The target is a GFA family protein from Minwuia. Its binding site spans strands, a short helical stretch and loops, mixing aromatic and cysteine residues with many acidic ones.

Target sequence: MKVLEGGCLCGAVRYRLFAAPSAVFYCHCRMCQKHAGGPFLAFLTLAADAVQWAGEPAVWRSSDIAVRAHCGACGTPLYWQGDDLKDEFDIALATLDEPDAFPPREHLWTESARAWPVIEDGLPRHARERDGSG

The binder is a nanobody, starting from: EVQLVESGGGLVQAGGSLRLSCAASGRLSSRYVMGWFRQAPGKERTFVARITWRLGSTYYADSVKGRFTISRDNAKNTVYLQMNSLKPEDTAIYYCAAYMISHEDKATSYWGQGTQVTVSS

A model of the two together, with the target as the first chain:
């Protein structure tokens, strides 16, 4: 298994991945837009036991159901984690050293997508979460 | 279709207690959390407390920590909010909510009709 690596812009927080992601997706929700300062944030979902961290992400409770993490030194967004989903991380895809290794396979929260980035990739689109139900 | 029905509101003197209940009709998947929000007159609806399905993890707004306790009965699809040491500032309509764990918060699915809590000084 080839080990993939990534980290924040300044190098203070790094990680190594020992498994393939179970999901790779764009999230267009407003919270992800604000966290990234961009039109969306892309993620890969990793089992927590398959991620080895070096340096300590700064963790912030972003809602009553989840935390978000970033580098405390440079601010790079690093992951999202749900409270009942502590066996996984959704890691910011663009923080991989090789960011094209796992292209996204779907779009979530397209009901909140910005109109100005044009993405015509033919991938599945979900108005909200991937099962589509409220 | 899921419906949420609150009960247990009423008038109480400051320092008193009330227990709210919220029963869900129908089935919610284990990806949902249940919780309570409140709306005081002329104010926006604000978070009070929620409890998760799988782990039973609780989370509270700072203004109610130590005074309110959320609990659940999964067999009855019911959550409870025990409200102790009530203050006039707790006067509000209390709404039960059910919502999915998601990158977006509270962009979610089911609300009850609300139950009035009035705390007199």
């Amino acid at each position: 298994m080839k080990v993939l690596e990534g980290g924040c812009l300044c190098g203070a927080v790094r990680y190594r991945l020992f498994a393939a992601p179970s999901a790779v997706f764009y999230c267009h929700c407003r919270m992800c837009q604000k966290h990234a300062g961009g039109p969306f944030l892309a993620f890969l979902t990793l089992a927590a036991d398959a991620v080895q961290w070096a340096g300590e992400p700064a963790v912030w409770r972003s809602s009553d159901i989840a935390v978000r993490a970033h580098c405390g030194a440079c601010g790079t967004p690093l992951y999202w984690q749900g409270d009942d989903l502590k066996d996984e991380f959704d890691i910011a895809l663009a923080t991989l050293d090789e960011p094209d290794a796992f292209p996204p396979r779907e779009h979530l929260w397209t009901e909140s997508a910005r109109a100005w980035p044009v993405i015509e990739d033919g991938l599945p689109r979900h108005a909200r979460e991937r099962d589509g139900s409220g | 279709e899921v419906q949420l029905v609150e009960s247990g509101g009423g008038l109480v003197q400051a320092g008193g207690s009330l227990r709210l209940s919220c029963a869900a009709s129908g089935r919610l998947s284990s990806r949902y959390v249940m919780g309570w929000f409140r709306q005081a007159p002329g104010k926006e609806r604000t978070f009070v407390a929620r409890i998760t399905w799988r782990l039973g993890s609780t989370y509270y707004a700072d203004s109610v920590k130590g005074r309110f306790t959320i609990s659940r009965d999964n067999a009855k699809n019911t959550v409870y909010l025990q409200m102790n040491s009530l203050k006039p500032e707790d006067t509000a309509i209390y709404y039960c909510a059910a919502y999915m764990i998601s990158h977006e918060d509270k962009a979610t699915s089911y609300w009850g009709q609300g139950t009035q809590v009035t705390v007199s000084s």

Both chains are numbered sequentially, without an antibody numbering scheme. All structures and binding effects here are computed; none is measured.

## Round 1

The binder mutations are S29→N, L55→S and M100→L. S29 has no steady contact, L55 lies against target D84, and M100 grazes target I65, S133 and G134. Predicted binding is comparable to the running best, so the starting design stays. N29 brushes target G132, S55 hydrogen-bonds to D84 and L100 meets E129, with no apparent net benefit.

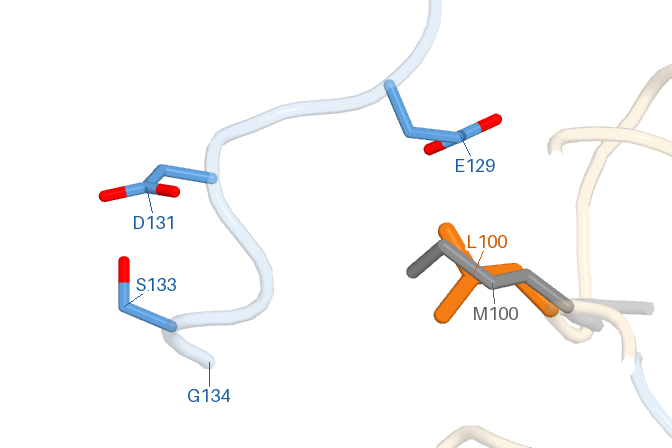
M100→L near target E129, D131, S133 and G134, with the old side chain gray, the new one orange and target residues blue. Only one of the repeated predictions is pictured each time, with dashes for its possible hydrogen bonds; the discussion ignores those that don't recur across predictions.

## Round 2

S102→K and S109→N alter CDR3, where S102 hydrogen-bonds to target W109 and E129, and S109 skims G134. Predicted binding weakens, and both are dropped. K102 forms salt bridges with target E88 and D90, and N109 bonds to D64, but the binder shifts. The new charge pairs may not repay the loss of serine's bond to E129.

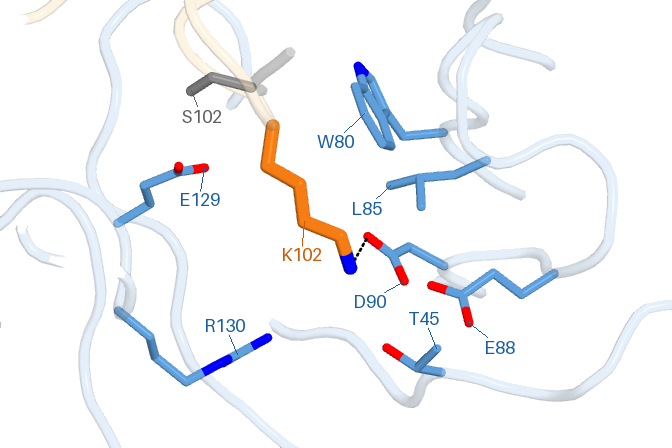
S102→K among target W80, E88, D90 and E129.

## Round 3

Next come I101→L, S102→E and S109→E. I101 rests against target I65, W80 and D84, while S102 bonds to W109 and E129, and S109 is peripheral. The computed result is a downgrade, and the set is discarded. No reliable pose emerges, though added glutamates could plausibly repel this acidic site.

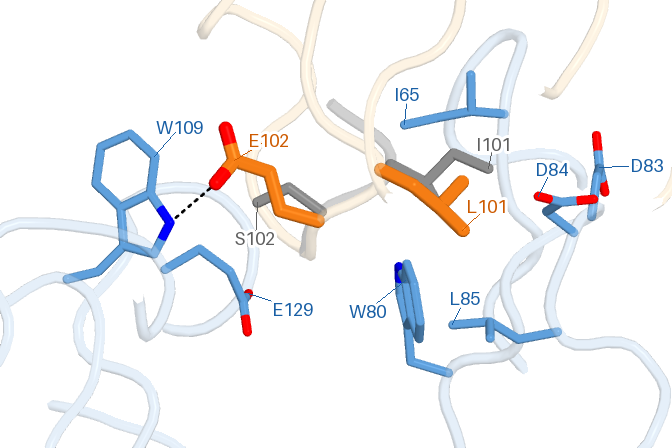
I101→L and S102→E near target I65, W80, W109 and E129.

## Round 4

Y59→F changes a residue touching target R61 and D64, while I101→R and S102→L revisit the contacts with W80 and W109. The model gives much looser binding, so none is kept. The pose is too uncertain to interpret, but a charge at 101 and a nonpolar group at 102 both reverse the existing chemistry.

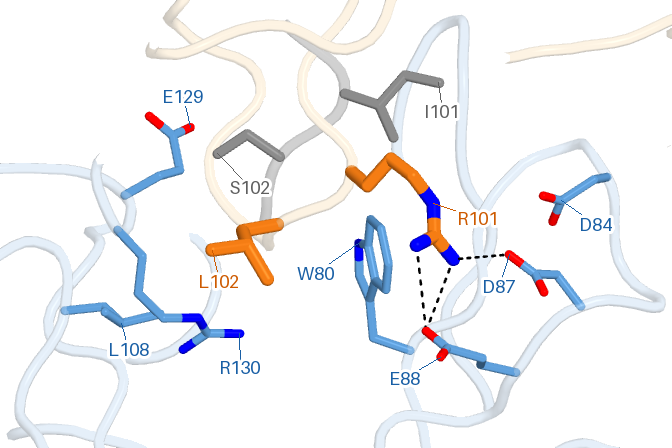
I101→R and S102→L near target W80, D84, E88 and E129.

## Round 5

This round combines S29→N, I101→V and E104→D. S29 is free, I101 touches target I65, W80 and D84, and E104 contacts C29, M31, W109 and the R30 backbone. The prediction is a large gain in affinity, making this the running best.

The binder settles into a new pose. N29 bonds to the target R130 backbone, V101 trades D84 for nonpolar L85, and D104 retains C29 and W109. Binder R31 gains a salt bridge with target D90. Shorter CDR3 side chains may permit this seating, but no mutation is isolated, and N29 brought no gain in round 1's combination.

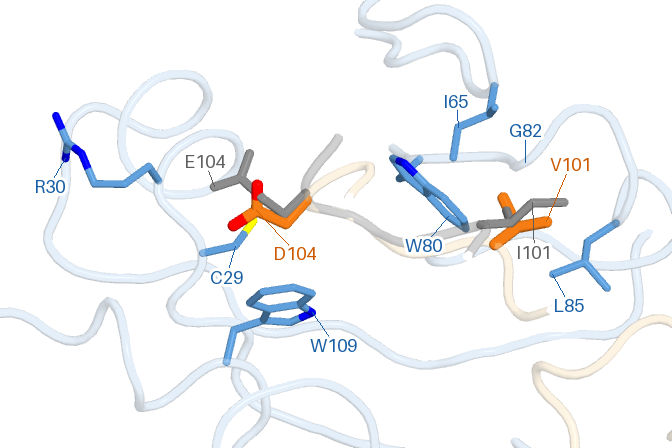
E104→D and I101→V beside target C29, W80, L85 and W109.

## Round 6

The mutations are T52→S and A107→Y. T52 now touches target L85 and hydrogen-bonds to D87, while A107 grazes I65. The binder probably holds much less tightly, and both are rejected. Y107 leans on I65, S52 meets D84 instead, and the R31 bridge to target D90 disappears. Threonine's methyl may help position CDR2, although tyrosine's bulk could also be responsible.

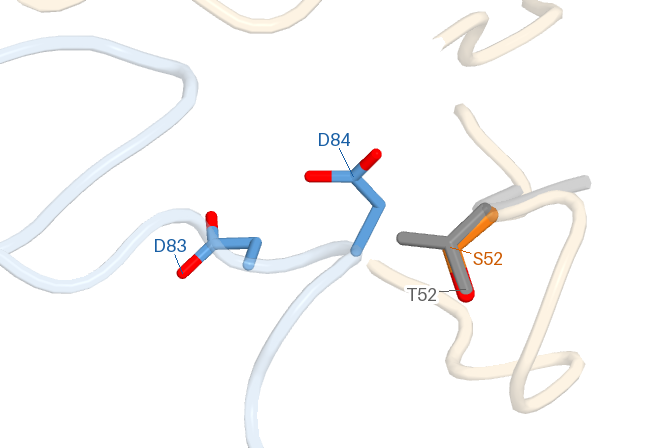
T52→S near target D83 and D84, with the old binder laid onto the new pose.

## Round 7

R31→H and T52→Y replace the binder's partners for target D90 and D87, respectively. Predicted binding falls far below the running best, which stands. In a shifted pose, H31 only brushes target R130 and Y52 lies against D84. Histidine likely lacks the reach and charge for the salt bridge, and tyrosine may be too large for threonine's place.

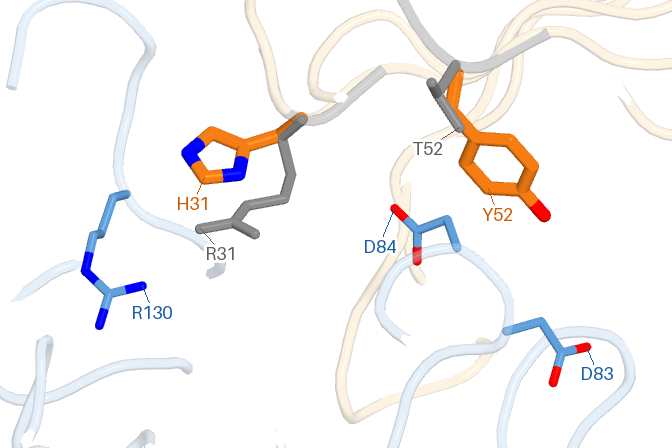
T52→Y and R31→H near target D83, D84 and R130, with the old binder laid onto the new pose.

## Round 8

V33→A, T52→M and A107→F are tried together. V33 touches target D84 and L85, T52 bonds to D87, and A107 skims I65. Modelled binding is much weaker, so all are dropped. The pose moves, and none of the new residues makes steady contact. Alanine offers less packing surface and methionine has no hydroxyl, either of which could loosen the hold around L85.

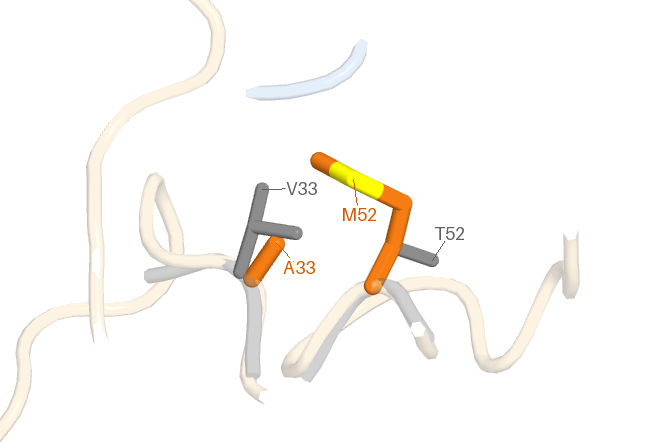
T52→M and V33→A, with the old binder laid onto the new pose and no target residue close enough to draw.

## Round 9

The mutations are R50→K, L55→S and K106→R. R50 pairs with target D84, L55 covers A47, D87 and E88, and K106 lies on W109 near positively charged R128. The calculation shows a downgrade, and the running best stays. K50 keeps its bridge and R106 adds bonds to target E111 and S112, but S55 loses contact and T52 releases D87. Serine, tolerated in the starting pose, may be too small in this one.

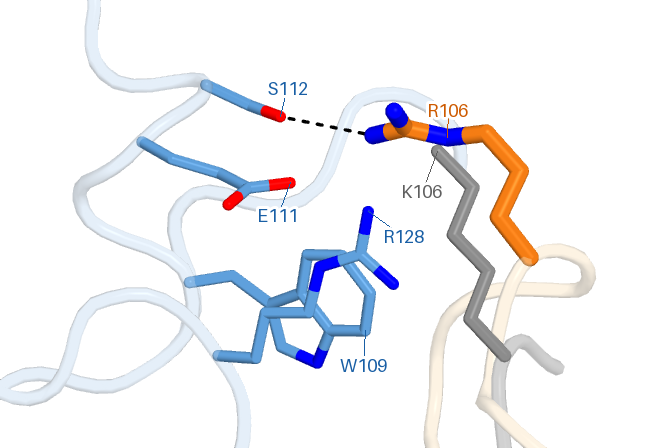
K106→R beside target W109, E111, S112 and R128.

## Round 10

N29→Y and L55→M change the residues bonding to the target R130 backbone and covering A47, D87 and E88. Together they give much looser predicted binding and are discarded. The binder shifts, leaving Y29 just touching target D131 and M55 just touching D84. The fit may depend on asparagine's compact amide, leucine's branched shape, or both.

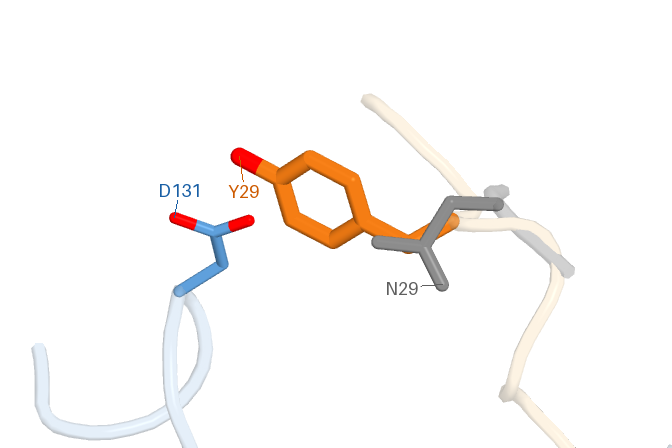
N29→Y near target D131, with the old binder laid onto the new pose.

## Round 11

M34→L changes a residue with no steady target contact, and K106→S replaces the lysine on target W109 near R128. Predicted affinity rises, and both enter the running best. L34 makes no steady contact either, and S106 only grazes target I65 and W109. Relief of repulsion from R128 is plausible, though an internal effect of L34 cannot be excluded.

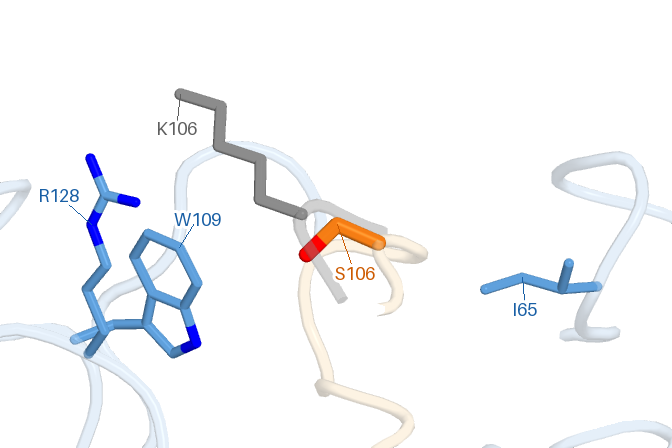
K106→S near target I65, W109 and R128.

## Round 12

The set is L55→V, S106→N and A107→L. L55 covers target A47, D87 and E88, while S106 and A107 lightly touch I65. The binder is expected to hold much less tightly, so none is retained. N106 makes a backbone bond to target R128 and L107 meets I65, but V55 scarcely reaches D87. Valine may be too short, or the larger CDR3 residues may disturb the seating.

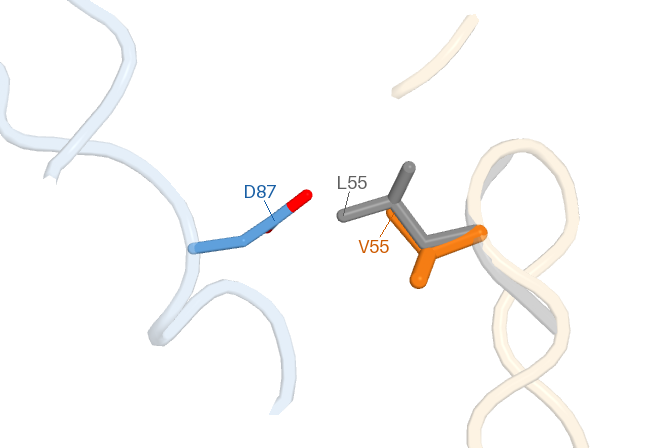
L55→V near target D87, with the old binder laid onto the new pose.

## Round 13

The mutations are R54→S, Y99→A and S109→Y. R54 pairs with target E88, Y99 hydrogen-bonds to D84, and S109 is free. Predicted binding is comparable, and the running best is unchanged. S54 grazes target E88, A99 loses contact and Y109 brushes I65. The lost bonds seem dispensable, unless a new backbone bond from binder H103 to target E129 compensates.

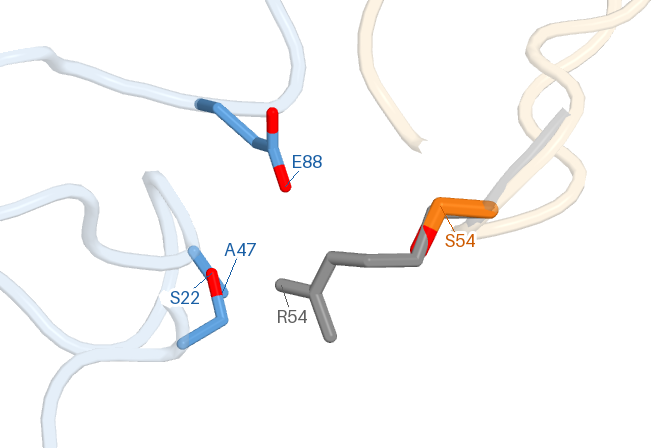
R54→S near target S22, A47 and E88.

## Round 14

N29→Y, L55→G and Y99→G replace residues contacting target R130, the A47 patch and D84, respectively. Computed binding is much weaker, and all are dropped. The pose shifts, Y29 rests on target G132, and neither glycine makes steady contact. Since alanine was tolerated at 99, the likelier causes are the changes at 29 and 55, or glycine's flexibility.

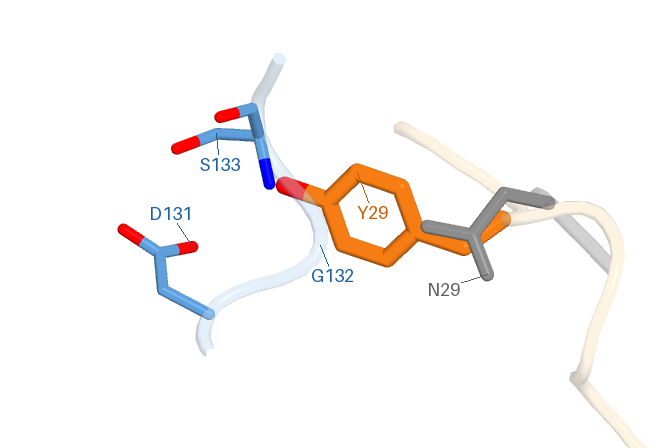
N29→Y near target D131, G132 and S133, with the old binder laid onto the new pose.

## Round 15

This round tries L28→I, L55→G and S106→R. L28 has no steady contact, L55 covers target A47, D87 and E88, and S106 skims I65 and W109. The model indicates a steep downgrade, so the running best stays. I28 and G55 make no steady contact, while R106 reaches target W109, S112 and R128 in a shifted pose. As in round 9, arginine's extra contacts apparently cannot offset the lost leucine packing.

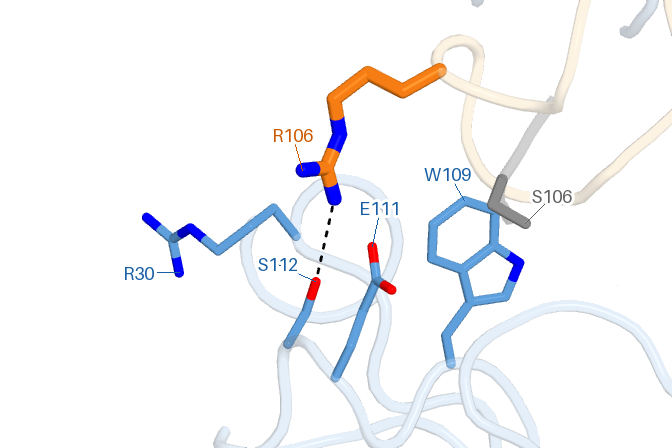
S106→R near target R30, W109, E111 and S112, with the old binder laid onto the new pose.

## What the target wants

The overall best comes from round 11, carrying S29→N, M34→L, I101→V, E104→D and K106→S. It has a confidently modelled interface and is predicted to bind far better than the start.

Final sequence: EVQLVESGGGLVQAGGSLRLSCAASGRLNSRYVLGWFRQAPGKERTFVARITWRLGSTYYADSVKGRFTISRDNAKNTVYLQMNSLKPEDTAIYYCAAYMVSHDDSATSYWGQGTQVTVSS

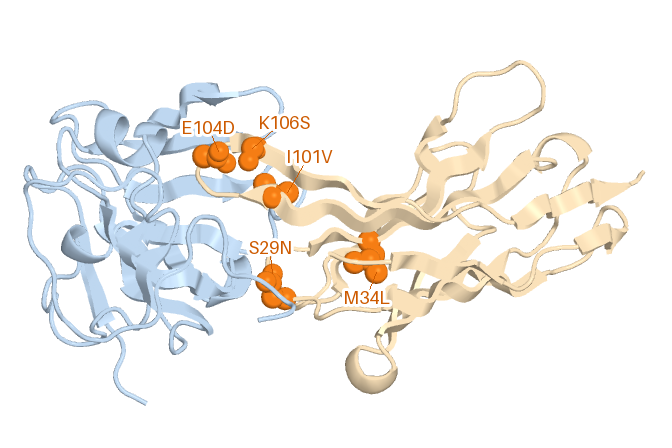
The final complex, with the target pale blue, the binder pale orange and side chains that differ from the start as orange spheres.

The predictions favor a compact CDR3 around H103, which nestles among target F25, C27, C32, F43 and W80 and bonds to D90. Beside it, nonpolar V101 meets target W80 and L85, small polar S102 bonds to W109 and E129, and short acidic D104 touches C29 and W109. Binder D105 pairs with target R68. H103 and D105 were never varied, so their importance rests on contacts alone.

In CDR1 and CDR2, the predictions favor an amide at 29 for the target R130 backbone, arginine at 31 for D90 and E129, and a positive charge at 50 for D84. They also favor branched side chains: V33 against target L85, T52 bonding to D87, and L55 over A47. Binder R54 and Y99 appear more negotiable.

Changes to avoid, with the caution that each was tested alongside others, are replacing S102 or T52, altering L55 in the final pose, placing tyrosine at 29, enlarging A107, and putting a positive charge at 106 near target R128.